Reading a nanobody interface, edit by edit

How does a protein hold on to a helical surface where acidic and amide side chains lie among hydrophobic ones? Covering the hydrophobic groups is favorable, but any polar group buried with them gives up water and needs a new partner. That is the problem posed by our target, a HicB-like antitoxin domain-containing protein from Bacillota. Our binder is a nanobody. All structures and binding outcomes here are computed from modelled interfaces, not measured.

Target sequence: MKYNYYVEIIDINGHDRFIFRLPKELKVVEIFLNSDIQSEEIANRVLDYCTKVQNGMLEEDIINGNNCRVSIKPDYVQIQDRYAEDNDIVTIETSELMLLIDAFVLEKKKFIASNSAKK

Starting nanobody: EVQLLESGGGLVQPGGSLRLSCAASGFTFRKYSMSWVRQAPGKGPEWVSGISLIGAFTYYAASVKGRFTISRDNSKNTLYLQMNSLRAEDTAVYYCARNGFRGGPGGGFPRGQGTLVTVSS

Folding the sequences together gives this model.
Amino acid sequence: MKYNYYVEIIDINGHDRFIFRLPKELKVVEIFLNSDIQSEEIANRVLDYCTKVQNGMLEEDIINGNNCRVSIKPDYVQIQDRYAEDNDIVTIETSELMLLIDAFVLEKKKFIASNSAKK
Amino acid sequence: EVQLLESGGGLVQPGGSLRLSCAASGFTFRKYSMSWVRQAPGKGPEWVSGISLIGAFTYYAASVKGRFTISRDNSKNTLYLQMNSLRAEDTAVYYCARNGFRGGPGGGFPRGQGTLVTVSS
Repeated sequence: MKYNYYVEIIDINGHDRFIFRLPKELKVVEIFLNSDIQSEEIANRVLDYCTKVQNGMLEEDIINGNNCRVSIKPDYVQIQDRYAEDNDIVTIETSELMLLIDAFVLEKKKFIASNSAKK
Repeated sequence: EVQLLESGGGLVQPGGSLRLSCAASGFTFRKYSMSWVRQAPGKGPEWVSGISLIGAFTYYAASVKGRFTISRDNSKNTLYLQMNSLRAEDTAVYYCARNGFRGGPGGGFPRGQGTLVTVSS
């Protein structure tokens, strides 16, 4: 993968919290993953959109999540945190975003399985 | 150029097992979802199974769910299909394909040359 990531598990009031961490330049992507990719169904839908845009089956599409506005193009994706005052848009390669979404889901599945095993 | 080379097909009795492999080259394998598509004699193509980029999602046609397992090894640029409890209706040429991990119209393309699976007594 072009971009390194790591998982941080923090304890807040006795509850383990899963946080997917990215390099500083991808902070908006990190927010998008942690805040807007709230289920496997949502992740799957975003991946499907990305694939269809890459294959020319859809023109560019715009997705609005809880925090982020996402503009999907064949070669790159632009992500904006709608609550940030600076209105910065982070650009990432479409295929690299898809890799990070898939990695996020895989790591979250491990976290859920690990929490179940602690009982 | 994209190349997909299927192998592992053959003649097997009902209830038997086979493992198909697909060697990929000419593209960055880990950046694409992958799928298996089969075509029985005299029939149109049928999507069988799909897998996401690093395997967070796997999907199966209802006809094979519980019997077939898709997997991938991104370090070897290889896609796999483990086929168990084979039935006569599984007889087909099996193709691996780039994209199409959820099925539906447009399936996976490009596809390889295929490998023949024959399930017969």

Numbering is sequential along each chain and follows no antibody scheme. Each step edits the best design so far, the incumbent, and is compared with it. Edits carry forward only when the variant outperforms it.

Q: What happens when K31E reverses a charge in the binder's first loop, CDR1?

A: The variant underperforms in silico. Binder K31 rests against target S95 and forms a salt bridge with target E96. The variant cannot be placed reliably, but repulsion between the two glutamates is a plausible cause.

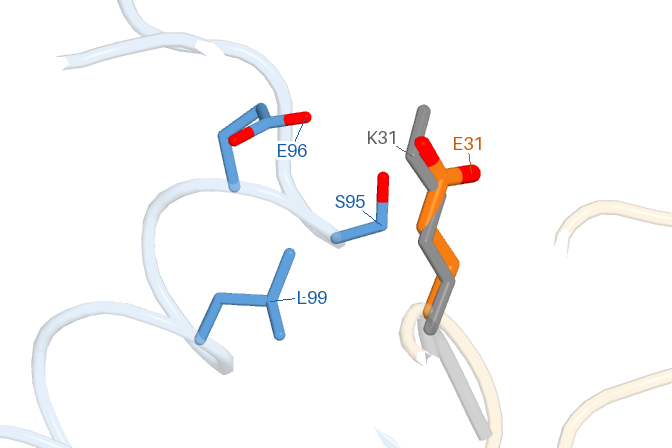
K31E near target S95, E96 and L99, with the old side chain gray, the new one orange and target residues blue. Here and below, any dashes link polar atoms that lie close in one sampled model; some don't hold up in repeat predictions, and the text doesn't count them.

Q: How does F57Y, which adds a hydroxyl in CDR2, fare?

A: It underperforms. Binder F57 nestles among target E40, A43, N44, L47 and V105. With tyrosine the pose is uncertain; the hydroxyl may lack room or a hydrogen-bond partner.

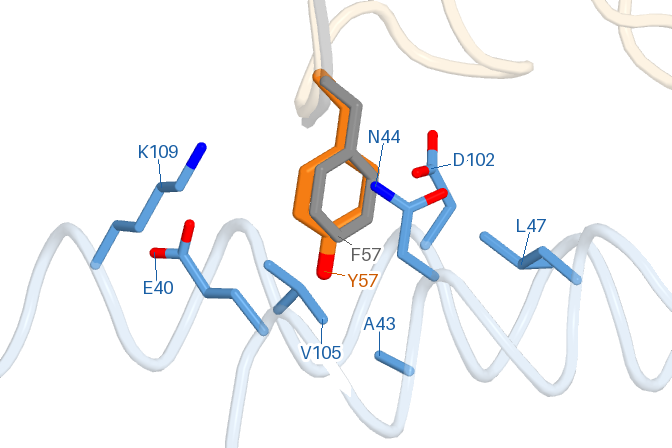
F57Y laid onto the earlier pose, with target residues including A43, N44, L47 and V105.

Q: And A56N, next door?

A: This also falls short of the incumbent. Binder A56 touches target D102, V105 and L106, while its backbone hydrogen-bonds to target K109. No dependable pose emerges for asparagine, which may be too large and polar for that spot.

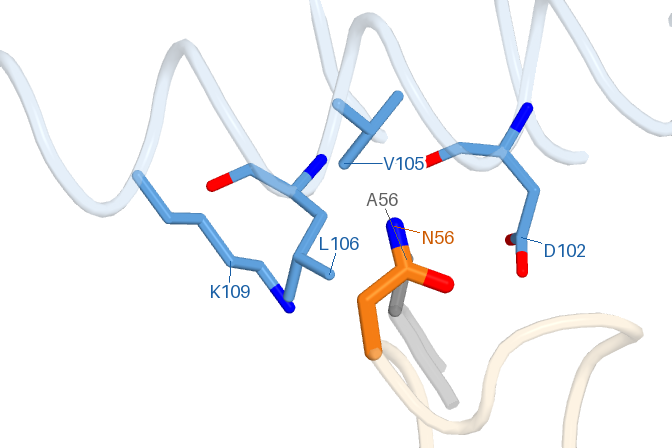
A56N laid onto the earlier pose, with target D102, V105, L106 and K109.

Q: What if G55N gives a CDR2 glycine a side chain?

A: In silico, it underperforms. The backbone of binder G55 hydrogen-bonds to target D102. The variant's placement is unresolved, so we can only infer that a side chain disturbs this part of the loop.

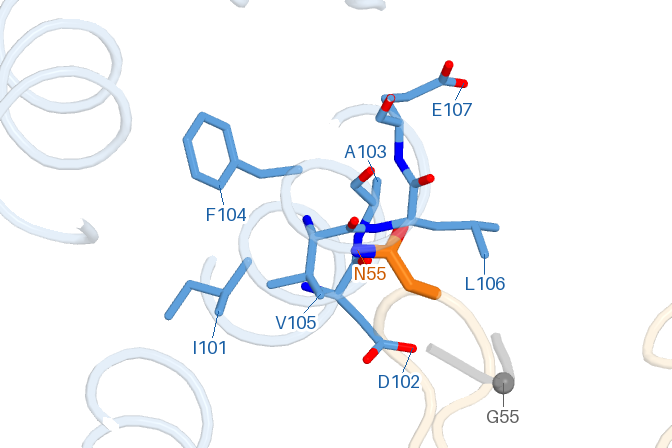
G55N laid onto the earlier pose, with target I101 through E107.

Q: What does R102E, a charge reversal in CDR3, do?

A: It comes out about level. Binder R102 contacts target N44 and D48, whereas the glutamate finds no lasting partner. Binder P105 newly meets target M57, so either that compensates or the arginine contributes little.

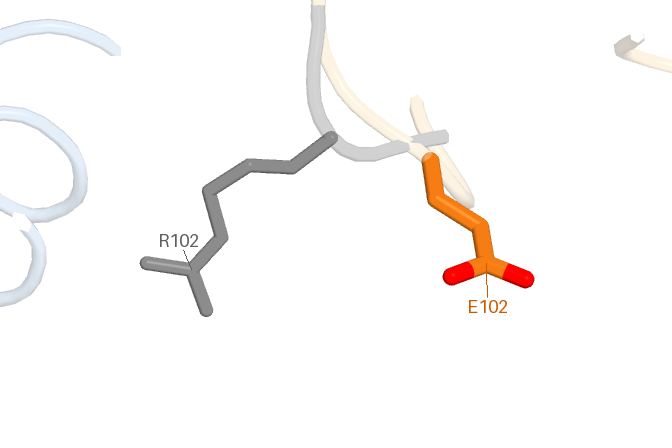
R102E, with the old binder laid onto the new pose and no target residue close enough to draw.

Q: How about I54L, which moves a methyl branch in CDR2?

A: It outperforms the incumbent in silico and takes its place. Binder I54 lies against target D102, A103 and L106. Leucine trades target L106 for L99, keeping the other contacts and the backbone hydrogen bond to target D102. The side chains are isomers, so shape probably explains the gain.

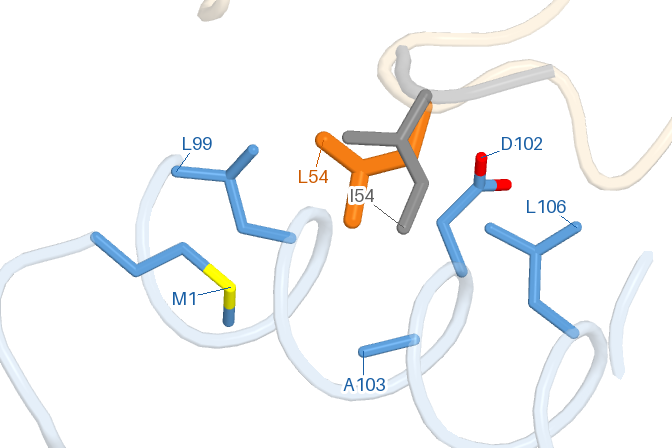
I54L among target M1, L99, D102, A103 and L106.

Q: What follows from trimming two side chains, with A56G in CDR2 and N99S in CDR3?

A: The pair underperforms, and its pose is unreliable. Glycine removes the methyl that binder A56 sets against target D102, V105 and L106, while binder N99 only grazes target N55. Lost packing is a reasonable suspect, but the edits cannot be separated.

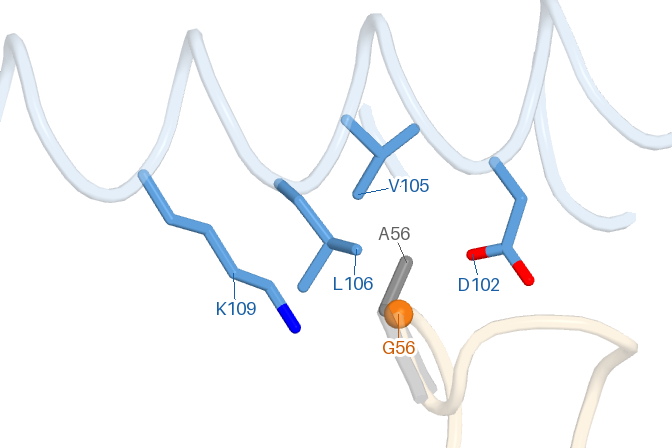
A56G beside target D102, V105, L106 and K109.

Q: Suppose A56Y puts an aromatic ring at that CDR2 position?

A: It underperforms by a wide margin. In the incumbent, the backbone of binder A56 hydrogen-bonds to both target D102 and K109. Such a close approach probably leaves no room for a ring, though the variant gives no trustworthy pose to check.

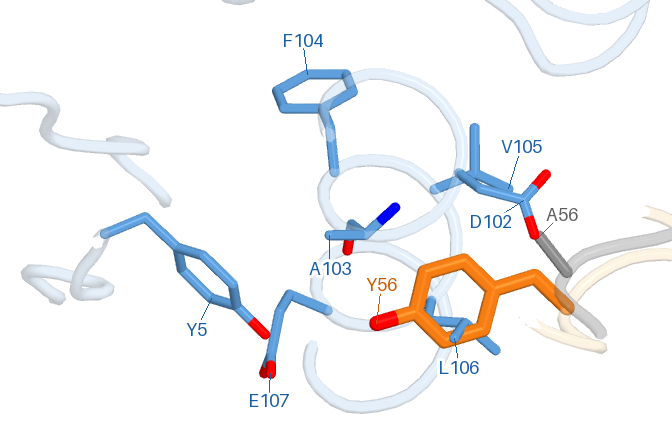
A56Y laid onto the earlier pose, with target Y5 and D102 through E107.

Q: How do L53W and A56K perform together in CDR2?

A: They fall far below the incumbent, with no settled pose. Binder L53 covers target M98 and L99, where tryptophan may be too bulky. Lysine replaces a snug alanine with a long, positive chain near target K109. Either edit, or both, could be responsible.

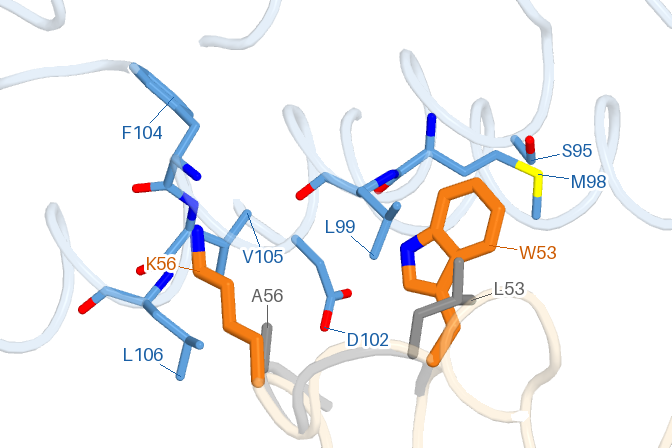
L53W and A56K laid onto the earlier pose, with target residues including M98, L99, D102 and V105.

Q: Back in CDR3, what does the hydrophobic edit R102I bring?

A: Essentially a tie. Here binder R102 has a hydrogen bond to target N44 and a salt bridge to target D48, and isoleucine keeps no steady contact. Those polar bonds apparently add little, perhaps because water serves their partners about as well.

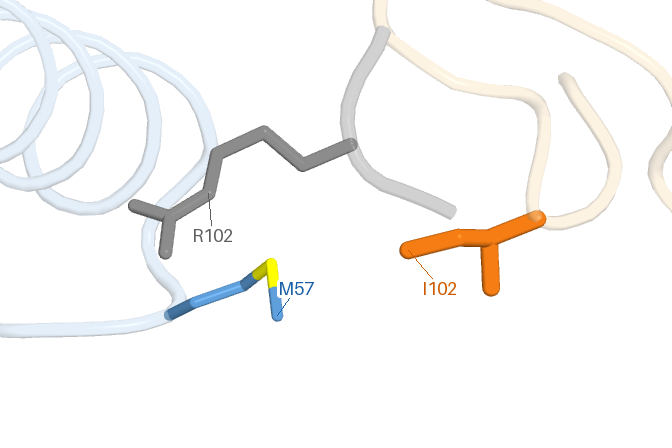
R102I with target M57, the old binder laid onto the new pose.

Q: What about S52R, which adds a positive charge to CDR2?

A: It underperforms badly in silico. Binder S52 hydrogen-bonds to target D102. Arginine could in principle pair with that acid, but no convincing pose results; it is probably too long for a gap that serine spans.

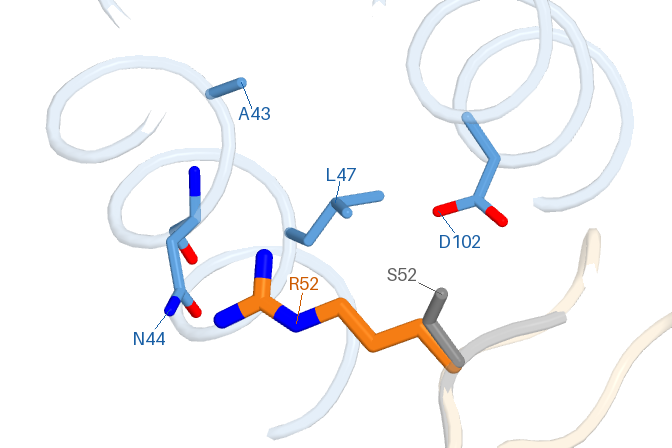
S52R laid onto the earlier pose, with target A43, N44, L47 and D102.

Q: Where does A56W, in the same loop, land?

A: Far behind the incumbent. The fit of binder A56 against target D102, V105 and L106 gives way to an uncertain placement. As with asparagine and tyrosine, crowding is the likely explanation.

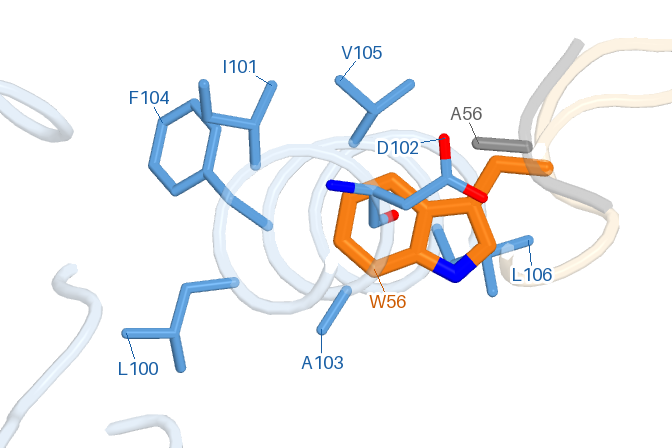
A56W laid onto the earlier pose, with target L100 through L106.

Q: And L53V, which shortens a hydrophobic CDR2 side chain?

A: The variant underperforms heavily and has no well-defined pose. Valine branches closer to the backbone and may fail to reach target M98 and L99 as binder L53 does. A chemically conservative edit can have a large predicted cost.

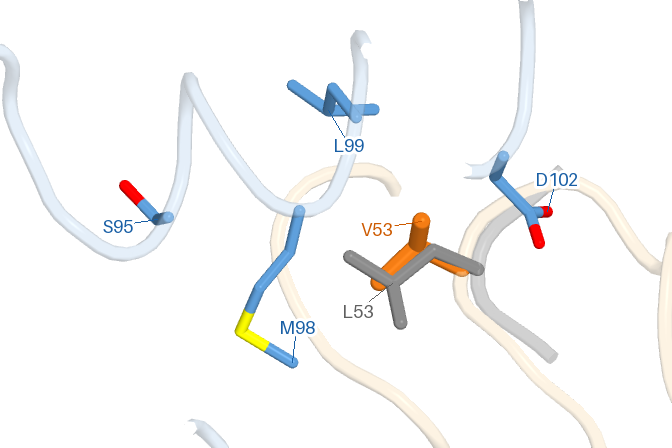
L53V near target S95, M98, L99 and D102.

Q: What comes of K31R, which keeps the charge in CDR1?

A: It roughly matches the incumbent, so lysine stays. In this incumbent, binder K31 touches only target S95. Arginine keeps that contact and adds a salt bridge to target E96, apparently for little net benefit.

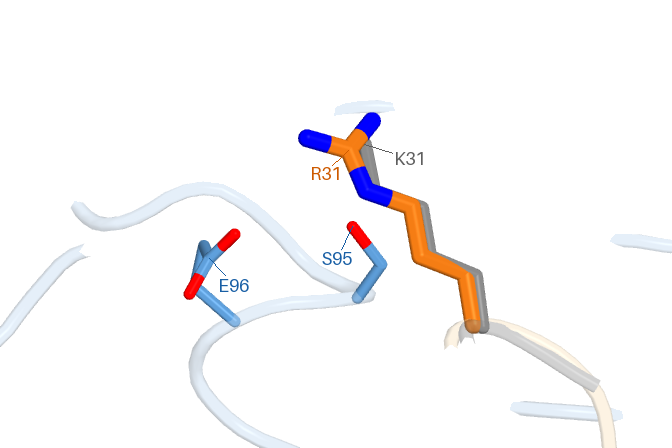
K31R beside target S95 and E96.

Q: How does L54Y, an aromatic edit in CDR2, compare?

A: It greatly underperforms. Binder L54 fits against target L99, D102 and A103. The variant's pose is in doubt, but a ring might push the loop away and strain its backbone hydrogen bond to target D102.

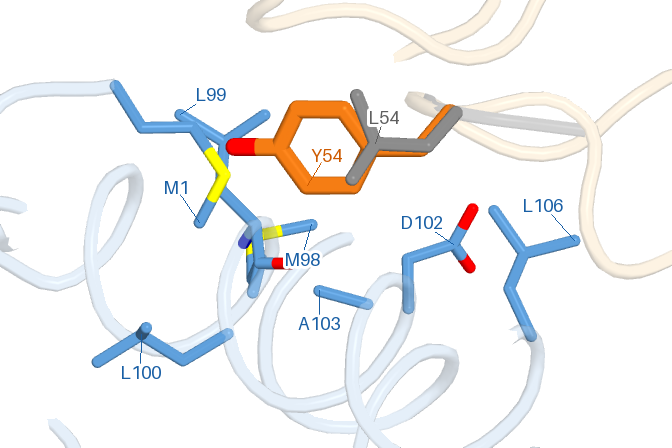
L54Y laid onto the earlier pose, with target residues including L99, D102, A103 and L106.

Q: And a tyrosine in CDR1, through K31Y?

A: This outperforms the incumbent by a wide margin in silico and carries forward with I54L. Where lysine touches only target S95, binder Y31 lies across target S95, E96 and L99 and hydrogen-bonds to that glutamate. Binder R30 also gains contact with target L99. Tyrosine seems to suit this mixed patch by offering both a broad ring and a polar tip.

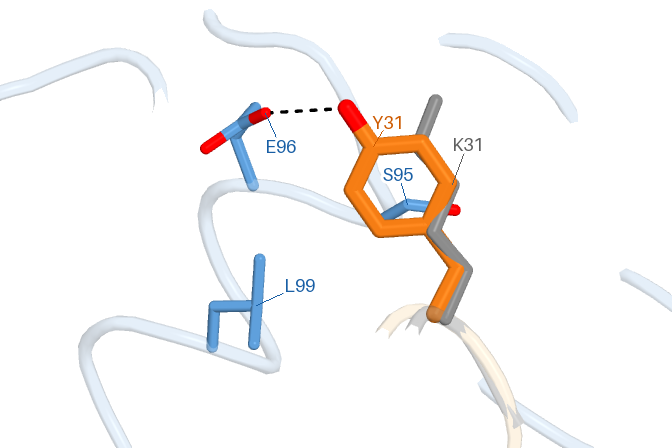
K31Y beside target S95, E96 and L99.

Q: What happens when S33Y adds a ring to CDR1 while F101G removes one from CDR3?

A: Together they outperform the incumbent, and both are kept. Binder S33 has no regular partner, but Y33 reaches target T51. Binder F101 leans on target N44, whereas G101 merely brushes target T51, and binder N99 loses a hydrogen bond to target N55. The new packing may outweigh these losses, or glycine may relax the loop; neither edit can be credited alone.

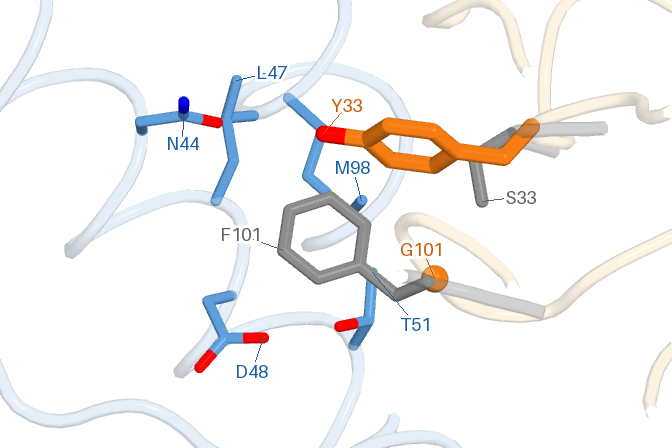
S33Y and F101G with target N44, L47, D48, T51 and M98.

Q: What does Y31H, a smaller ring in CDR1, do?

A: It underperforms in silico. Histidine retains the hydrogen bond to target E96 and the contacts with target S95 and L99, but loses tyrosine's packing against that glutamate. This suggests that coverage matters beyond the hydrogen bond.

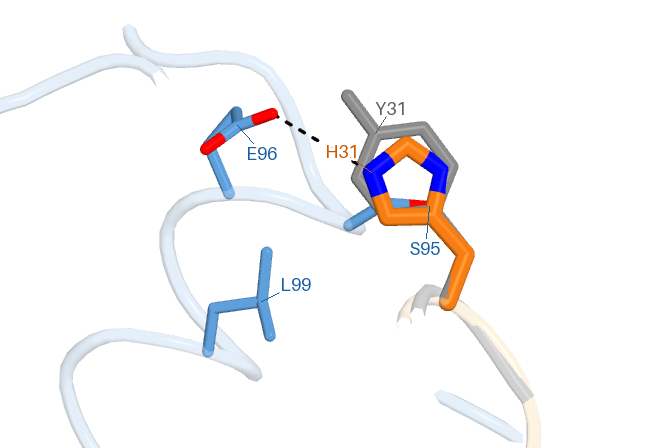
Y31H beside target S95, E96 and L99.

Q: How does G55S, a small addition to CDR2, turn out?

A: It trails the incumbent, although the backbone hydrogen bond to target D102 survives. Binder R30 leaves target L99, while binder Y59 gains packing with target N44 and binder N99 touches and hydrogen-bonds to target N55. These mixed changes do not clearly explain the result. Since asparagine also underperforms here, the loop may prefer glycine's backbone freedom.

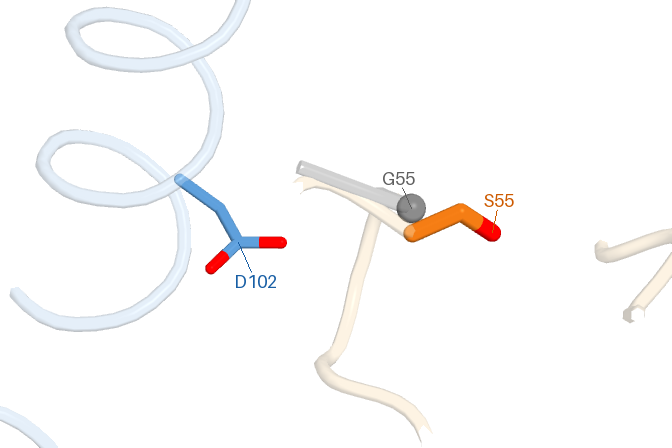
G55S beside target D102.

The best design of the series carries K31Y, S33Y, I54L and F101G. It far outperforms the start in silico, and its interface is predicted with confidence.

Final nanobody: EVQLLESGGGLVQPGGSLRLSCAASGFTFRYYYMSWVRQAPGKGPEWVSGISLLGAFTYYAASVKGRFTISRDNSKNTLYLQMNSLRAEDTAVYYCARNGGRGGPGGGFPRGQGTLVTVSS

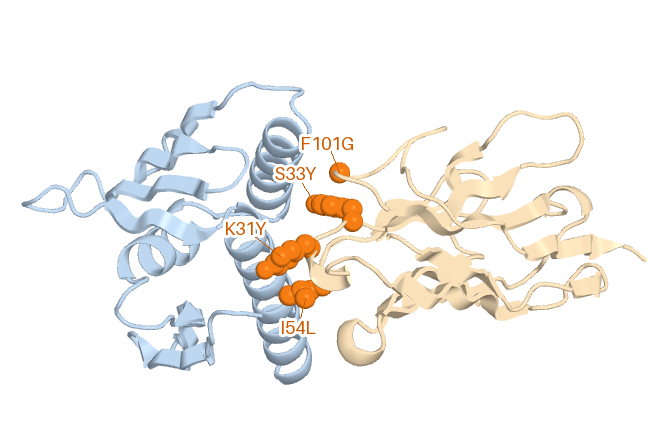
The final complex, with the target pale blue, the binder pale orange and side chains that differ from the start as orange spheres.

So what does this target want? The predictions favor a compact CDR2 gathered around target D102, offering hydrogen bonds from binder S52 and the backbone of binder positions 54 to 56. Hydrophobic side chains surround that polar center. Binder L53 covers target M98 and L99, binder L54 meets target L99 and A103, binder A56 sits against target V105 and L106, and binder F57 reaches target A43, L47 and V105. Glycine is preferred at binder position 55.

In CDR1, the predictions favor tyrosine at position 31, combining packing with a hydrogen bond to target E96. Binder Y33 against target T51 is supported only together with binder G101. In CDR3, the backbone of G100 hydrogen-bonds to target T51 and N55, though no edit tests it, while binder position 102 tolerates positive, negative and hydrophobic side chains.

The predictions argue against an acid at binder position 31, arginine at 52, valine at 53, tyrosine at 54 or 57, and bulk at 56. On this surface, they reward a close fit more than an added salt bridge.